# Shaping a minibinder against a pRiA4b Orf3-like protein

The target is a plasmid pRiA4b Orf3-like domain-containing protein from the Terrabacteria group. Its site combines a helical surface with strands and loops, mixing hydrophobic and charged side chains.

Target sequence: MTDWMTVRVEVTSGRGMNFDPPPGRIFVVAPNSTFADLADAIDLHFARWDLSHLHLFRLKDGREIGEPDPEFPDWLDHEQITVSSVVSKNDEFQYVFDFGDDWTHHCRVEEVGIDPPEVLGDVPDLPVPIWGWGSIPDQYGRATENDTGEDSEGMTGHH

Starting 64-residue binder: SRREYAKAIAKKMLEDPELKKALEELAKEKGVSVEELMDNPEYDEAWYRLFYQMIKGQGIFKDR

The two are predicted to dock like this:
Amino acid sequence: MTDWMTVRVEVTSGRGMNFDPPPGRIFVVAPNSTFADLADAIDLHFARWDLSHLHLFRLKDGREIGEPDPEFPDWLDHEQITVSSVVSKNDEFQYVFDFGDDWTHHCRVEEVGIDPPEVLGDVPDLPVPIWGWGSIPDQYGRATENDTGEDSEGMTGHH
Amino acid sequence: SRREYAKAIAKKMLEDPELKKALEELAKEKGVSVEELMDNPEYDEAWYRLFYQMIKGQGIFKDR
Repeated sequence: MTDWMTVRVEVTSGRGMNFDPPPGRIFVVAPNSTFADLADAIDLHFARWDLSHLHLFRLKDGREIGEPDPEFPDWLDHEQITVSSVVSKNDEFQYVFDFGDDWTHHCRVEEVGIDPPEVLGDVPDLPVPIWGWGSIPDQYGRATENDTGEDSEGMTGHH
Repeated sequence: SRREYAKAIAKKMLEDPELKKALEELAKEKGVSVEELMDNPEYDEAWYRLFYQMIKGQGIFKDR
């Protein structure tokens, strides 16, 4: 069993593009956080505003961890598996969001046995980012839309 | 759930007056409460994009 850990997540490709250097975030992950919790955190903090897509973790040993789906009976249920129970320091795994656009992330456990950072204070034991770099690409390529997503009647391409 | 995760993080972020104001202004523009803005999937694109922009520039993670 392990204490709190950090997981480095970098989006390496998506929508037919490769990102070099890949933008990334480092998440702190509690011992009881599931892969579902981690997926929720990645999806939000990597600008996935349309969540009507499948997502999946792939471990190096071939296990696939995602939301149960009849088309994929071999998927392990991401709500039943804690991150700490299957990976440890220096392990690498993959996260994919949206099997059409194929947003692919390289994940690596960097530190194990850490204290939660003070900035999180009274935040629940949910995965949260504590470090990051690079600009995250918009889910659908709308990087020029930096506001609330509402435009005037003269707007282009949104909606 | 993803929505429950986003709401939990948003509650922490609402301690920041600028994020609170931005969410209230978006809710006003949509004609709904902030709670409905975050609960009703119809508004997901609008407030998730706002939320990401606010988190990226501020909030719970730090530049290196």

Nothing here is measured at the bench: structures and effects on binding are all computed predictions. Each mutant is made from, and compared with, the best design so far, the incumbent.

## Helix 4 and the N-terminus

Following D16N+M54W, the complex is predicted to be more stable, and this mutant becomes the incumbent. In binder helix 4, Met54 has no lasting target contact, whereas the larger Trp54 reaches target Leu120. Loop position 16 lacks a steady partner before and after. Added hydrophobic contact plausibly helps, though the pose also shifts and neither substitution is tested alone.

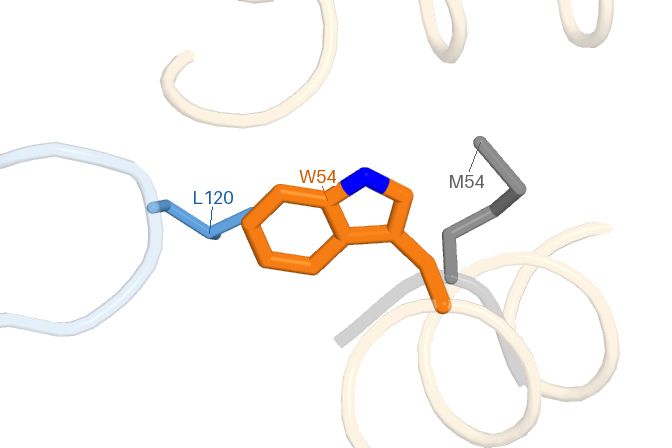
M54W beside target Leu120, with the old binder laid onto the new pose, the old side chain gray, the new one orange and target residues blue. Each close-up shows one of several predicted models, with close polar atoms joined by dashes; the text counts only contacts that most of the models share.

R2K+D44S+D63G sharply reduces predicted target engagement. The incumbent's Arg2, in helix 1, lies against target Asp40, Asp43, Leu44 and Leu51, while its Asp44 and Asp63 make little or no contact. That makes the lost arginine a suspect, but the mutant cannot be placed reliably on the target.

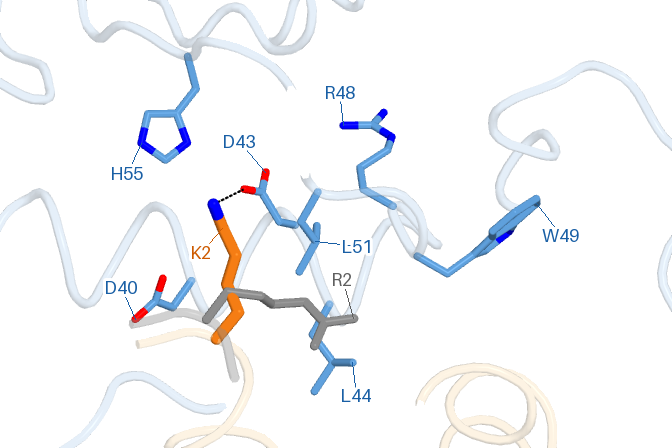
R2K among target Asp40, Asp43, Leu44 and Leu51.

The binder bearing F51Y+I55L+K62E is predicted to engage far more tightly, and all three substitutions carry forward. In helix 4, Tyr51 keeps the old ring's contacts with target His45 and Leu120, though not Pro129, and position 55 stays marginal. In the tail, Lys62 only grazed the target; Glu62 hydrogen-bonds to target Trp131, rests against it and Trp133, and pairs backbones with Gly132. Binder Tyr48 also gains a hydrogen bond to target His45. A better-secured tail may explain part of the gain.

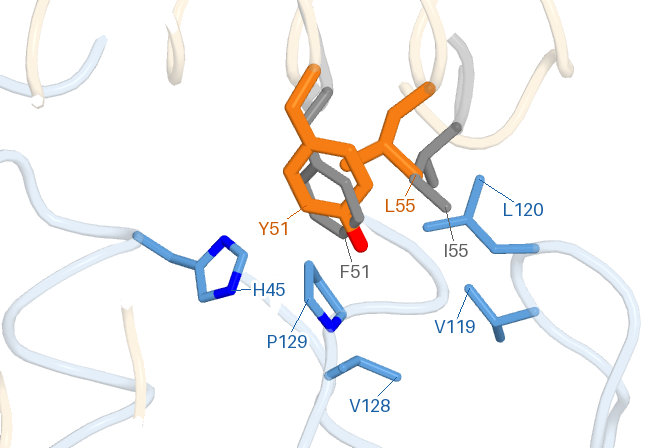
F51Y+I55L near target His45, Leu120 and Pro129.

## The tail and helix 1

Incorporating F61A+E62K is expected to reduce affinity greatly. Alanine removes the ring lying against target Arg25 and Gly132, and lysine reverses the charge beside target Trp131. Both could loosen the tail, but no trustworthy pose emerges to show it.

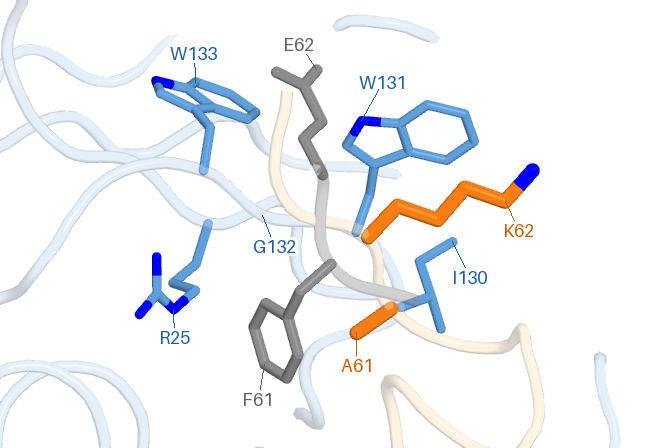
F61A+E62K with target Arg25, Trp131, Gly132 and Trp133.

Following I60W+R64Y, the modelled complex is less stable. Binder Ile60 contacts target Ile130 and Trp131 and pairs backbones with Gly132. Trp60 touches target Val119 and Ile130 but loses that pairing, suggesting it is too bulky to lie neatly along the strand. Neither residue at binder position 64 holds a contact.

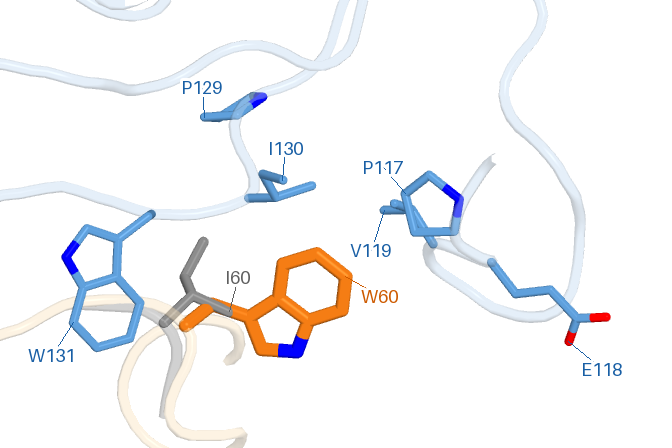
I60W near target Val119, Ile130 and Trp131.

With R2Q+Y5F, predicted engagement falls far below the incumbent's. Glutamine removes a positive charge near target Asp40, and phenylalanine lacks the hydroxyl with which binder Tyr5 can bond to target His45 and the Pro127 backbone. Either loss could matter; the mutant's placement is too uncertain to say.

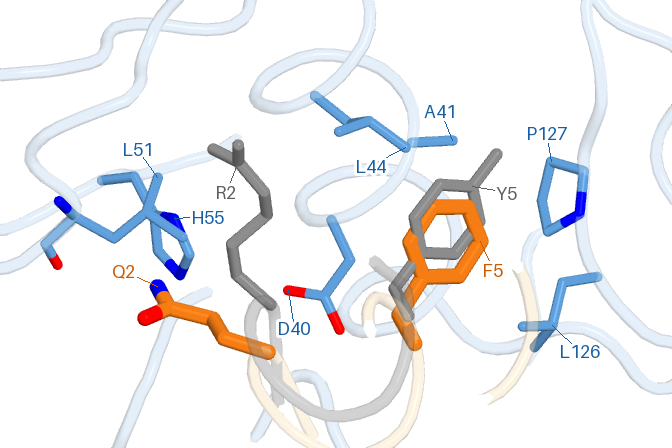
R2Q+Y5F with target Asp40, Leu44, Leu51 and Pro127.

The binder bearing I9L+E15K is predicted to hold the target more tightly and becomes the incumbent. Both positions lie in helix 1. Leu9, like isoleucine, only brushes target Leu44, but Lys15 replaces a like-charge encounter with a salt bridge to target Asp122. Binder Lys12 switches from that aspartate to target Asp125, and binder Glu45 regains a salt bridge to target Arg142. Better charge matching is the likely reason.

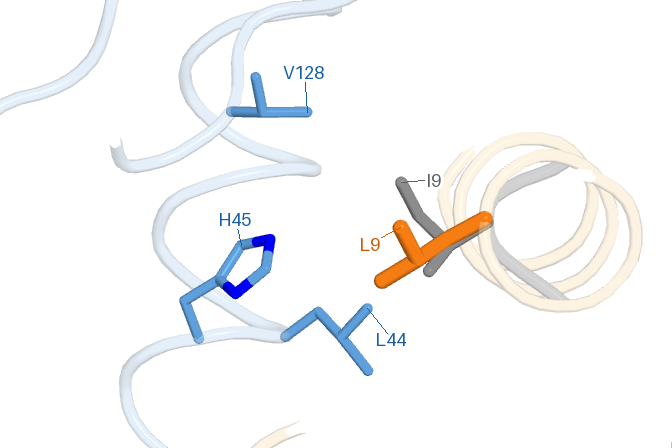
I9L beside target Leu44, His45 and Val128.

## The central aromatic patch and its flanks

Incorporating L19Y+Y48N is expected to cut affinity severely. Binder Tyr48, in helix 4, spans target Leu44, His45 and Trp49 and hydrogen-bonds to the histidine; the small Asn48 reaches only Leu44. In helix 2, Tyr19 loses leucine's faint contact with target Leu120. The pose shifts, perhaps for want of the central ring.

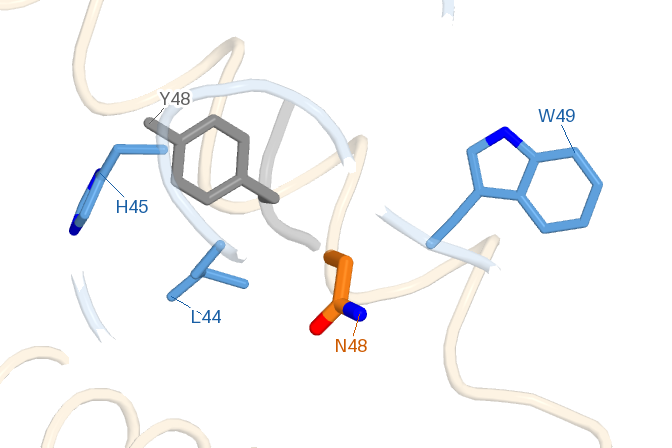
Y48N facing target Leu44, His45 and Trp49.

Following Y48E+E62T, the computed complex is far less stable. Binder Glu48 still hydrogen-bonds to target His45 but leaves Leu44 and Trp49, suggesting that a polar contact cannot replace the ring. However, binder Thr62 also loses glutamate's hold on the target strand, and the pose moves.

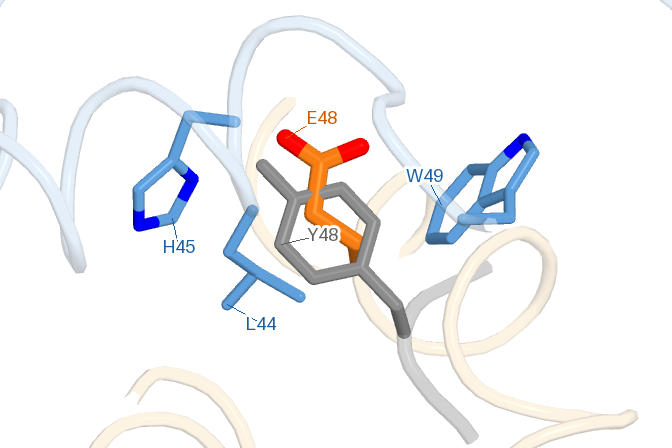
Y48E beside target Leu44, His45 and Trp49.

The predicted effect of E45V+I60L is reduced engagement. In helix 4, Val45 still touches target Trp49 and avoids the like charge of Asp138, but forfeits the salt bridge to Arg142. Binder Leu60 keeps the backbone pairing yet loses target Ile130. Binder Tyr48 also loses its hydrogen bond, so several small losses may add up.

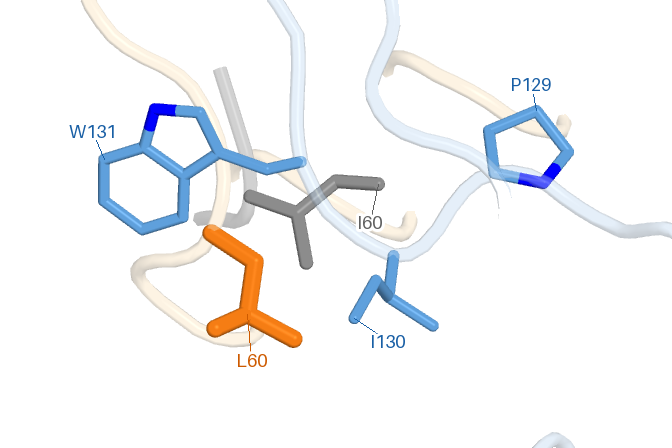
I60L alongside target Pro129, Ile130 and Trp131.

The binder bearing R2V+E62D is predicted to engage much less tightly. Val2 cannot reproduce arginine's salt bridge to target Asp43 or its hydrogen bonds to the Leu51 and His53 backbones. Binder Asp62, one methylene shorter than glutamate, keeps the backbone pairing but loses target Trp131 and Trp133. Reach seems to matter at both ends.

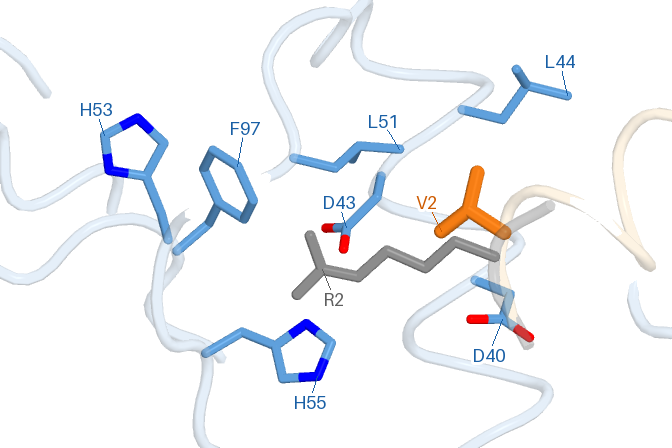
R2V among target Asp40, Asp43, Leu51 and His53.

Incorporating L9V+E62G is expected to weaken binding greatly. Binder Val9 actually makes firmer contact with target Leu44, while Gly62 retains only the backbone bond to target Gly132. Binder Ile60 also loses target Trp131, so the tail is the likelier cause.

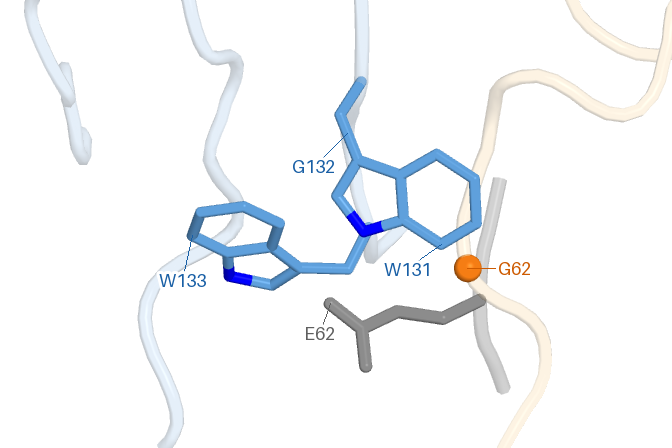
E62G beside target Trp131, Gly132 and Trp133.

Following Y48R+E62L, the modelled complex is much less stable. Binder Arg48 bonds to the backbone of target Leu44 instead of to His45 and no longer covers Trp49. Binder Leu62 touches target Trp131 without glutamate's hydrogen bonds. The pose shifts and the binder's Lys15 salt bridge breaks, so the cost is probably distributed.

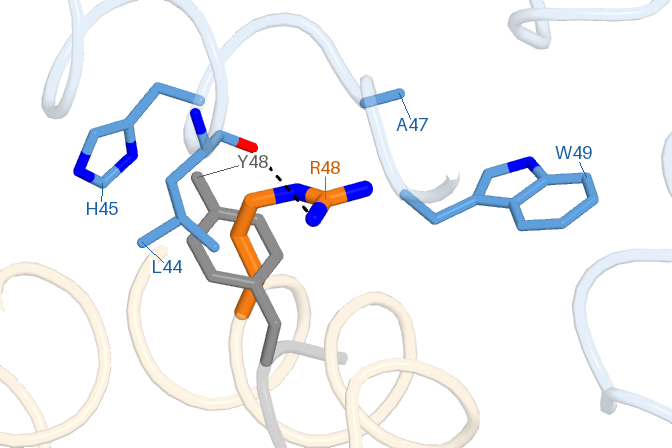
Y48R with target Leu44, His45, Ala47 and Trp49.

M13V+Y48F lowers predicted engagement steeply. Position 13, in helix 1, only skims target Leu120 either way. Binder Phe48 preserves the ring contacts but cannot hydrogen-bond to target His45, and binder Tyr5 loses its bond there too. This points to the hydroxyl, although M13V could contribute.

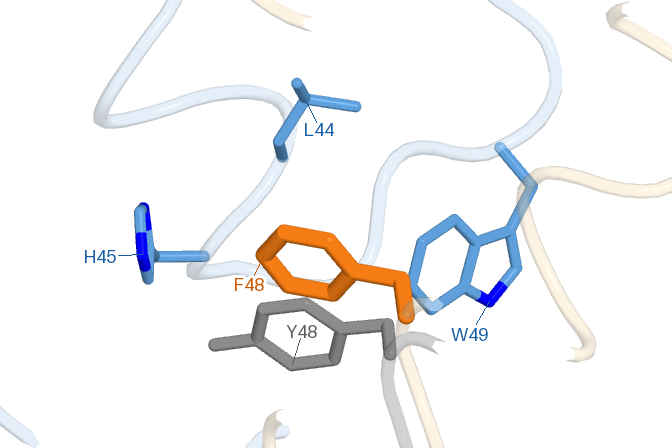
Y48F facing target Leu44, His45 and Trp49.

## The binder's termini

The binder bearing S1I+L19A+I60T is predicted to bind far less tightly. Its original Ser1 and Leu19 scarcely meet the target, while Thr60 puts a polar group where isoleucine met target Ile130 and Trp131. With no dependable pose, contacts cannot settle the cause.

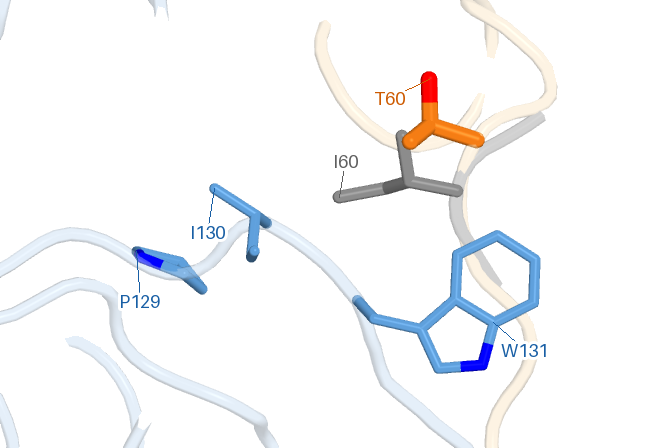
I60T near target Pro129, Ile130 and Trp131, with the mutant laid onto the earlier design's pose.

Incorporating R2K+E62D is expected to reduce affinity. Binder Lys2 keeps the bonds to the target's Leu51 and His53 backbones but loses the Asp43 salt bridge and Asp40 hydrogen bond. Binder Asp62 touches target Trp131 without bonding to it and misses Trp133. The setback is smaller than with R2V+E62D, suggesting that a long cation replaces arginine better than valine does.

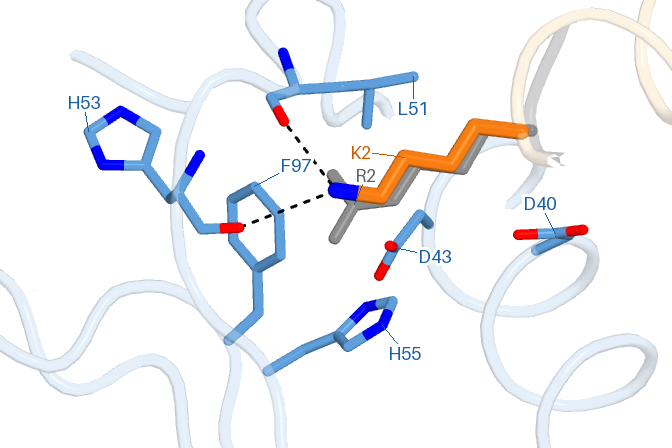
R2K among target Asp40, Asp43, Leu51 and His53.

## What the target wants

The best design carries D16N+M54W, F51Y+I55L+K62E and I9L+E15K, and is predicted to bind far better than the start, with a confidently modelled interface.

Final sequence: SRREYAKALAKKMLKNPELKKALEELAKEKGVSVEELMDNPEYDEAWYRLYYQWLKGQGIFEDR

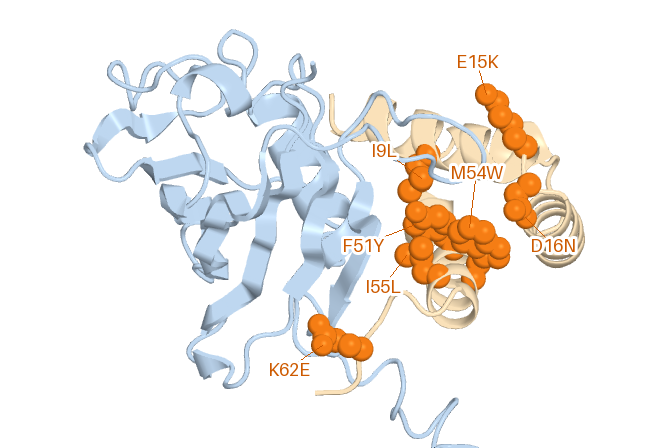
The whole final complex, with the target pale blue, the binder pale orange and side chains that differ from the start as orange spheres.

The predictions favor tyrosines at binder positions 5 and 48, each covering target Leu44 and hydrogen-bonding to His45. Around them, they favor binder Arg2 against target Asp43, lysines at 12 and 15 facing target Asp125 and Asp122, binder Glu45 opposite target Arg142, and aromatics at 51 and 54 over target Leu120. The tail fares best with Ile60, Phe61 and Glu62, lying along the target strand around Gly132.

Because substitutions always come in groups, these individual preferences remain inferences. The predictions argue against removing the ring or hydroxyl of binder Tyr48, replacing Arg2, putting bulky or polar side chains at position 60, and shortening Glu62 or changing its charge.